Designing a nanobody against ribosomal protein mL53

The target is mL53 from Fukomys damarensis, a protein of the large subunit of the mitochondrial ribosome. The site spans a helix, the strands beside it and nearby loops. Nothing here rests on experiment: the structures and the binding outcomes are all predictions.

Target sequence: MAAAMARLGLRSIKEVRVQFCPFEKNVESTRTFLQAVSSEKVRSTNLNCTVIVDVRHDGSEPCVDVLFGDGHRLIMRSAHLTAQEMFVAFASHVQARSSAGNGEKSEAGTGR

Starting nanobody: EVQLVESGGGLVQAGGSLRLSCVASGINIRNRLMAWYRQPPGNERDWVATIFGGSTKYADSVKGRFTVSRDNAKNTLYLQMNSLEPEDTATYYCWDFNSNIWGQGTLVTVSS

The predicted pose of the binder on its target:
Amino acid sequence: MAAAMARLGLRSIKEVRVQFCPFEKNVESTRTFLQAVSSEKVRSTNLNCTVIVDVRHDGSEPCVDVLFGDGHRLIMRSAHLTAQEMFVAFASHVQARSSAGNGEKSEAGTGR
Amino acid sequence: EVQLVESGGGLVQAGGSLRLSCVASGINIRNRLMAWYRQPPGNERDWVATIFGGSTKYADSVKGRFTVSRDNAKNTLYLQMNSLEPEDTATYYCWDFNSNIWGQGTLVTVSS
Repeated sequence: MAAAMARLGLRSIKEVRVQFCPFEKNVESTRTFLQAVSSEKVRSTNLNCTVIVDVRHDGSEPCVDVLFGDGHRLIMRSAHLTAQEMFVAFASHVQARSSAGNGEKSEAGTGR
Repeated sequence: EVQLVESGGGLVQAGGSLRLSCVASGINIRNRLMAWYRQPPGNERDWVATIFGGSTKYADSVKGRFTVSRDNAKNTLYLQMNSLEPEDTATYYCWDFNSNIWGQGTLVTVSS
């Protein structure tokens, strides 16, 4: 999973915001995702991508919010997802942006 | 195997200063999300400070008095505590988010 994220990278991403309460249940997938996205290898794929961590102690649910360069947002309520599900969703959205940008120059675009 | 070892606690008079250390092994602390927590006698563990990359955040009760920093070459996290008050009396713990590992703590007692 971390190796796959490093290969796909953060190229199409403007910002990753990771919010969680470290002592609450169901933060393990958030922990795993943050580990991957904050690694030096992954971060080096896009030095302009901002990774923001918001550690809270108010009991709120964990959340990962990915803002893409085209304005699209992927919001994952990570308490309800496994790390694998999060990586699959992430990779799918990254791939969609790469394919749209590299494979075809459409004026109308899908907006996805 | 990940280990965190806190040291530097002791008895200090109100208004004094103390520098806590957390030596890490089994991980490289560079750019990791790490934190200091404290547990006053008979009370729950309270958040003190967080460091992620170059970003630091502090609990309101210690803002302006405490400074978290790290020395990547020594693989050590620090908590500089100035203008200590009796209310700062607690066992101080170092915490690493990625591994979810805590140190054993170092006791700080602030006498009036």

Residues are numbered sequentially along each chain, without an antibody numbering scheme. The target offers R31, L34, Q35, S38 and E40 on helix, F20, V51, V53 and V55 on strands, and P22, F23 and H57 in loops. The binder meets the strands with L33 in CDR1 and F52 in CDR2, reaches the helix with F97, N98 and N100 in CDR3, and covers the loops with Y37, W47, W95 and W102. Each candidate is made from, and compared with, the template, meaning the best design so far. All edits are in the binder.

The first candidate is F52L, and predicted affinity goes down. F52 lies against the target's S38, V51 and V53, between helix and strands, whereas the leucine variant has no reliable pose. Leucine is still hydrophobic, so I infer that the size or flat face of the ring matters.

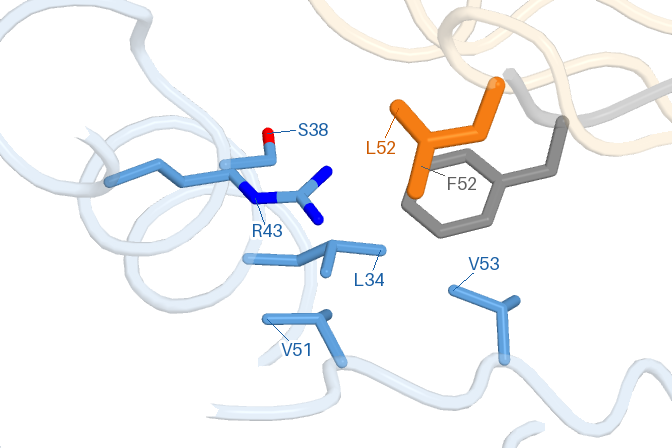
F52L near target L34, S38, V51 and V53, with the old side chain gray, the new one orange and target residues blue. Only one of the repeated predictions is pictured each time, with dashes for its possible hydrogen bonds; some don't hold up in repeat predictions, and the text doesn't count them.

F52N makes the binder much less sticky in the prediction. The model cannot place this variant with confidence either. A small polar amide is presumably a poor substitute for a ring covering the target's two valines.

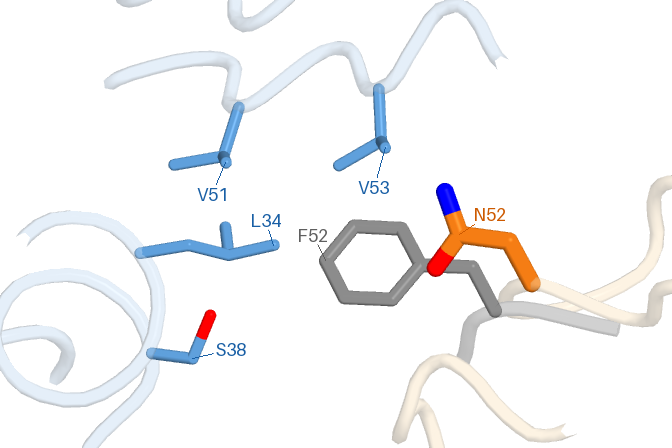
F52N with target L34, S38, V51 and V53.

Against the template, F52E ranks far lower for predicted binding, again without a trustworthy pose. A carboxylate in the ring's place would have to shed water beside target V51 and V53, a likely cost on top of the lost packing.

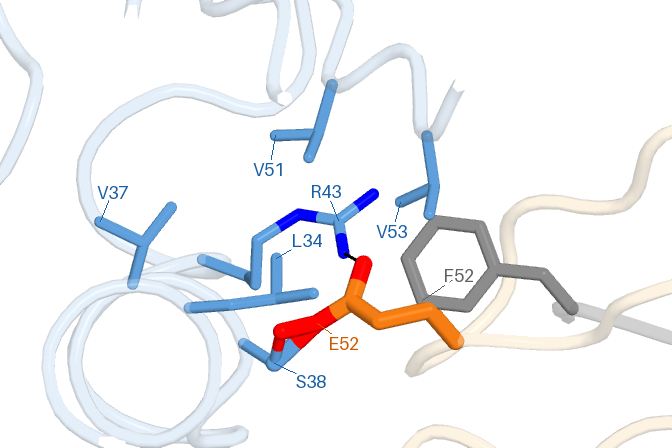
F52E with target S38, R43, V51 and V53.

The computed effect of N31Y, in CDR1, is about neutral. The binder's asparagine has no lasting contact with the target, while tyrosine reaches target E40. The added contact brings no evident benefit, and the template keeps N31.

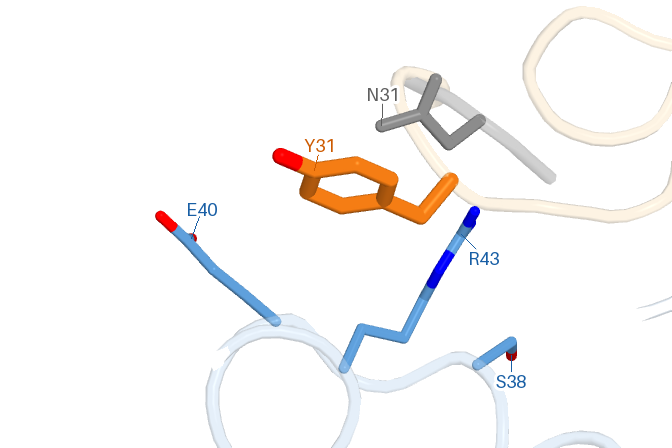
N31Y with target S38, E40 and R43.

With L33M, predicted binding drops sharply. L33 rests on the target's strand residues F20, V53 and V55, and the methionine variant cannot be placed reliably. Methionine is similarly greasy but unbranched and more flexible, which suggests that this patch is sensitive to shape.

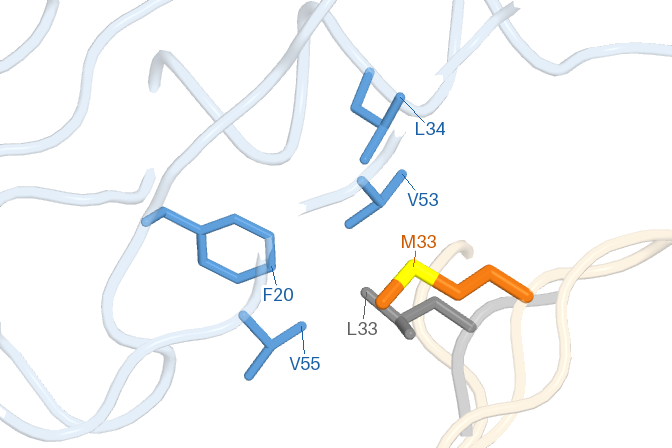
L33M with target F20, L34, V53 and V55.

F97I leaves predicted affinity about level. F97 packs against target F20, R31 and L34, and its backbone hydrogen-bonds to R31. Isoleucine loses L34 but keeps the rest, apparently enough in this setting. With no gain, F97 stays.

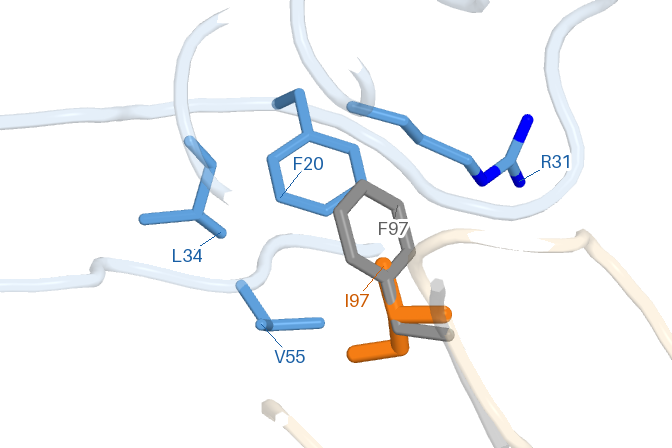
F97I with target F20, R31, L34 and V55.

L33I yields a binder that is modelled as less sticky. In place of leucine's fit on target F20, V53 and V55 there is no dependable pose. Isoleucine has the same volume but branches closer to the backbone, so shape is again the likely issue.

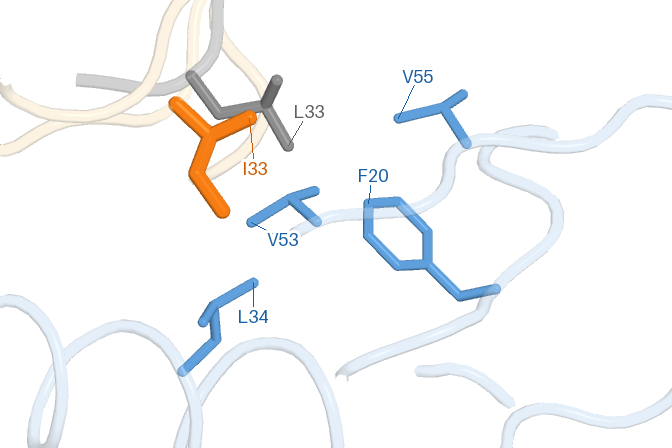
L33I with target F20, L34, V53 and V55.

N98F ranks above the template for predicted binding. The asparagine touches target Q35 and makes a hydrogen bond to it involving the backbone. Phenylalanine gives up that bond but lies across both L34 and Q35, while the binder's L33 loses touch with target V55. Covering the helix's leucine with a ring probably outweighs those losses. This candidate becomes the template.

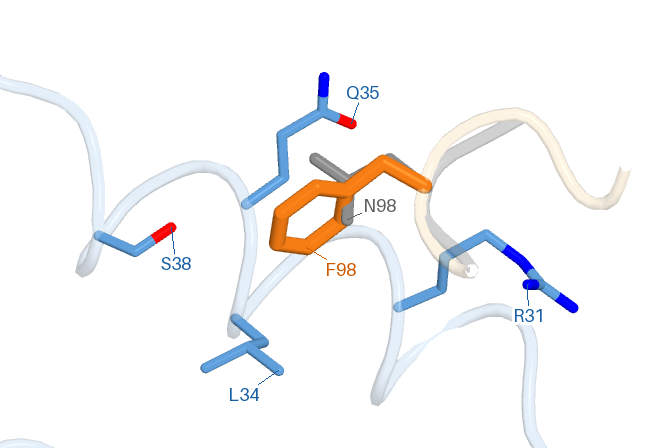
N98F with target R31, L34, Q35 and S38.

The computed effect of N100E is a large improvement. N100 simply rests against target R31; glutamate keeps that contact and adds a salt bridge, the most plausible source of the gain. The neighbors adjust too: binder L33 regains target V55, W95 picks up F23, and F97 trades its packing on R31 and L34 for P22. The template now carries both N98F and N100E.

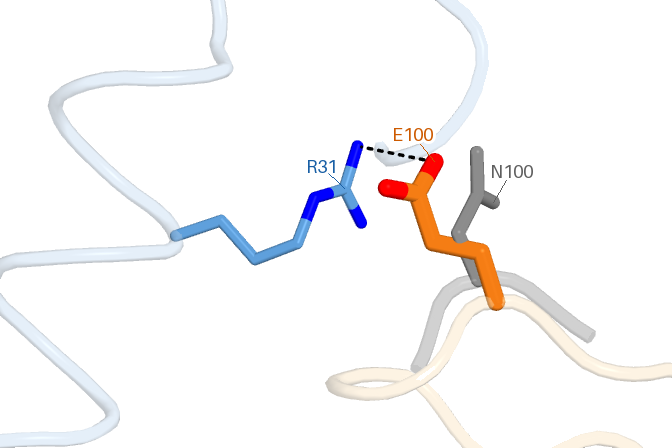
N100E with target R31.

With the reversion F98N, predicted binding falls steeply. In this template F98 spans target R31, L34 and Q35, and asparagine holds only Q35. Binder F97 returns to R31 and L34 and leaves V55, without making up the loss. So the ring at 98 still counts with E100 present.

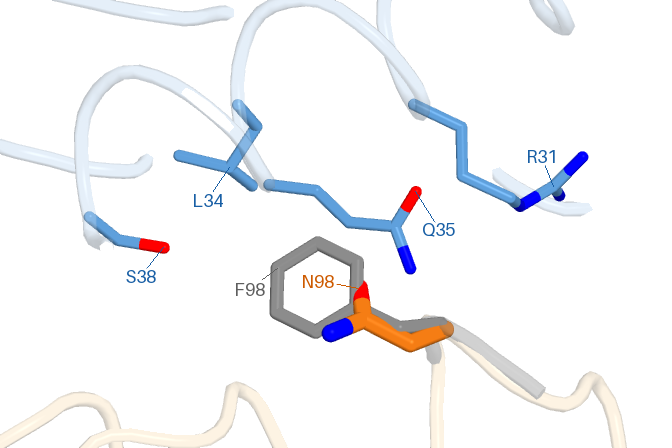
F98N with target R31, L34, Q35 and S38.

N31Y, tried on this newer template, lowers predicted affinity. Tyrosine again reaches target E40 where asparagine had no stable contact, and binder K57 gains a hydrogen bond to the backbone of target V53. These contacts do not explain the decline, but they show that more contacts need not mean a better design.

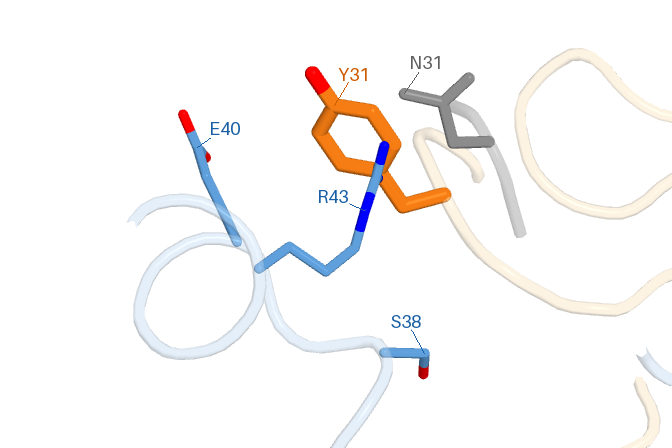
N31Y on the newer template, with target S38, E40 and R43.

F98Q leaves the binder far less sticky, by prediction. Glutamine touches and hydrogen-bonds to target Q35 but abandons R31 and L34. Elsewhere, binder R30 forms a salt bridge with target E40, F52 reaches L34, and F97 swaps V55 for R31. Evidently none of this replaces a broad nonpolar face on the helix.

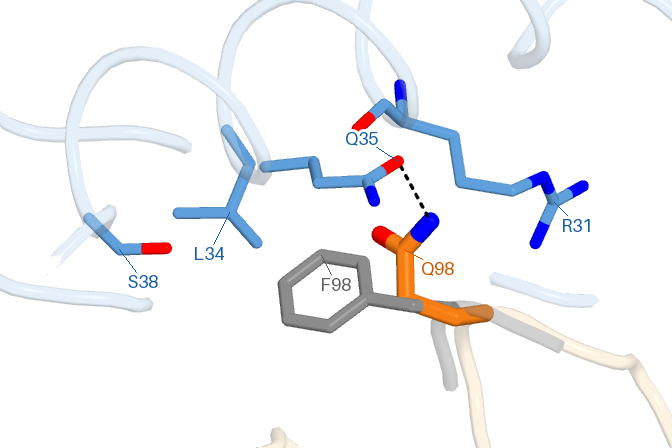
F98Q with target R31, L34, Q35 and S38.

Compared with the present template, F97I ranks lower for predicted binding. F97 now sits on target F20, P22 and V55; isoleucine keeps F20, V55 and the backbone bond to R31 but misses P22. The same edit was neutral earlier, so the ring seems to matter more in the position it takes alongside F98 and E100.

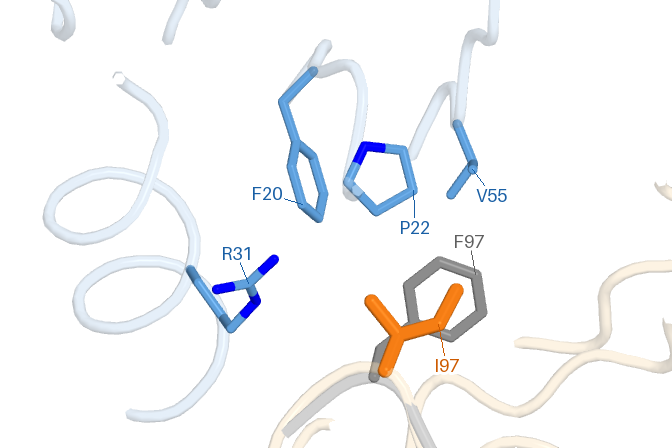
F97I on the newer template, with target F20, P22, R31 and V55.

The modelled effect of R32H, in CDR1, is a reduction in binding. The binder's arginine only grazes target Q35, and histidine makes no persistent contact. Binder F97 shifts from target V55 to R31 and L34, and K57 bonds to the backbone of V53. R32 may help position its neighbors, though the contacts leave the cause unclear.

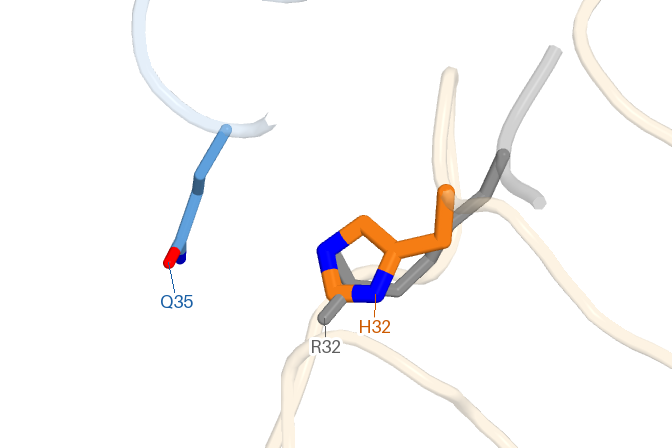
R32H with target Q35.

Given L33S, predicted binding drops a long way, and no convincing pose emerges. Serine is small and polar, and would presumably leave target F20, V53 and V55 without the cover that leucine provides.

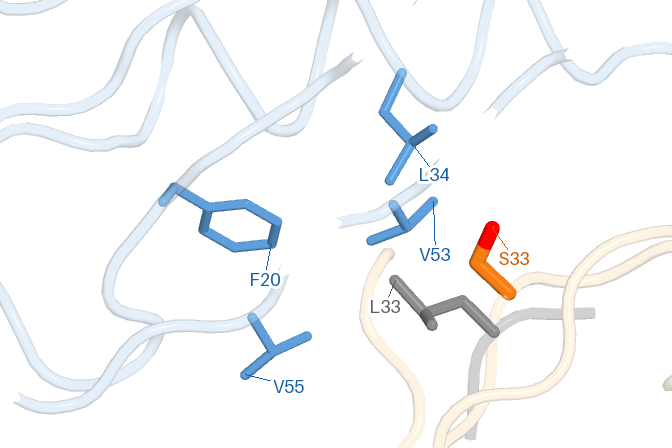
L33S with target F20, L34, V53 and V55.

F98K sends predicted affinity far down. Of the ring's three target partners, R31, L34 and Q35, lysine retains only Q35, just as asparagine and glutamine do. Its positive charge near target R31 may add a penalty, but the lost packing is what all three substitutions share.

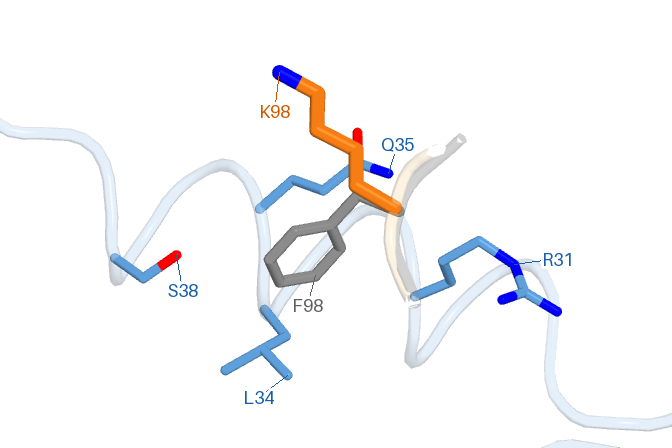
F98K with target R31, L34, Q35 and S38.

F97L makes for a less sticky binder in the model. Leucine keeps target P22, V55 and the backbone bond to R31, but loses F20. Since isoleucine loses P22 instead, it appears that neither aliphatic side chain spans the patch as the ring does.

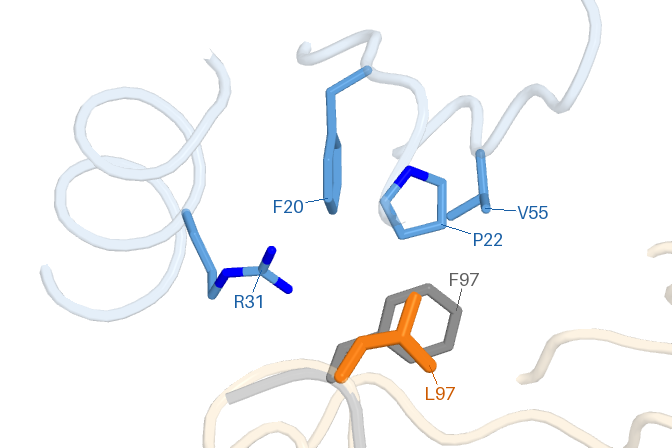
F97L with target F20, P22, R31 and V55.

Set against the template, T50E in CDR2 ranks far lower for predicted binding. Threonine hardly reaches target V55, whereas glutamate packs against it. That closer contact presses a charge onto a hydrophobic strand with no salt bridge to compensate, which is probably the cost.

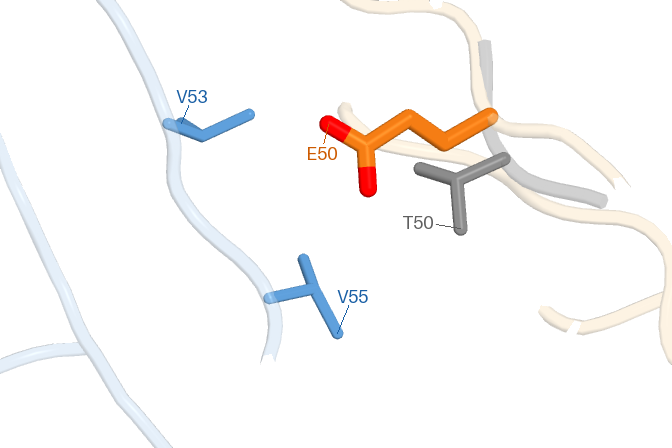
T50E with target V53 and V55.

The predicted effect of L33R is a large reduction in binding, and the variant has no secure pose. Arginine would bring a long, charged side chain to target F20, V53 and V55, likely a mismatch in both shape and chemistry for the spot leucine fills.

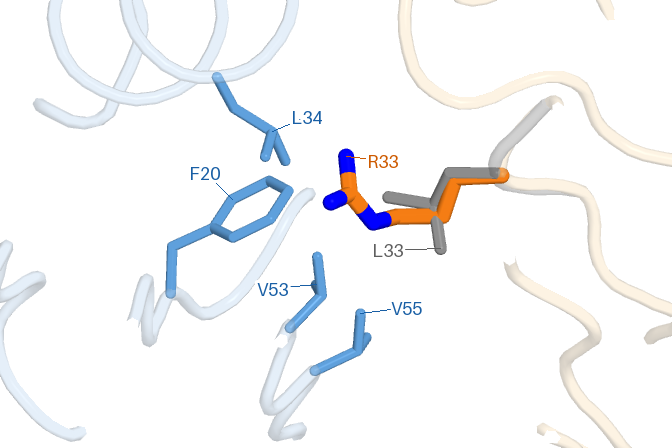
L33R, laid onto the earlier design's pose, with target F20, L34, V53 and V55.

The best design overall is the starting nanobody with N98F and N100E. It ranks far above the start for predicted binding, and its interface is modelled with confidence.

Final sequence: EVQLVESGGGLVQAGGSLRLSCVASGINIRNRLMAWYRQPPGNERDWVATIFGGSTKYADSVKGRFTVSRDNAKNTLYLQMNSLEPEDTATYYCWDFFSEIWGQGTLVTVSS

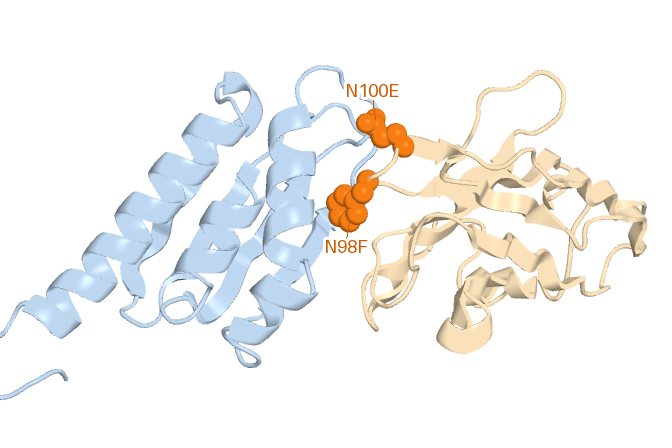
The final complex, with the target pale blue, the binder pale orange and the side chains that differ from the start as orange spheres.

What the predictions favor on this target is well-fitted hydrophobic cover with one well-placed charge. On the strands, they prefer binder L33 over target F20, V53 and V55, and binder F52 over S38, V51 and V53; even conservative replacements fare worse. In CDR3 they favor F97 spanning target F20, P22 and V55 with its backbone bonded to R31, F98 lying along R31, L34 and Q35, and an acidic side chain, E100, paired with R31. The binder's Y37, W47, W95 and W102 cover the target's loop residues P22, F23 and H57, with Y37 hydrogen-bonded to H57, though these positions were never varied.

The predictions argue against polar or charged side chains at binder positions 33, 52 and 98, against glutamate at 50, and against trading the ring at 97 for an aliphatic side chain once F98 and E100 are in place. At the edge of the site, they favor leaving the binder's N31 and R32 as they are, and show no reward for reaching toward target E40 with a tyrosine.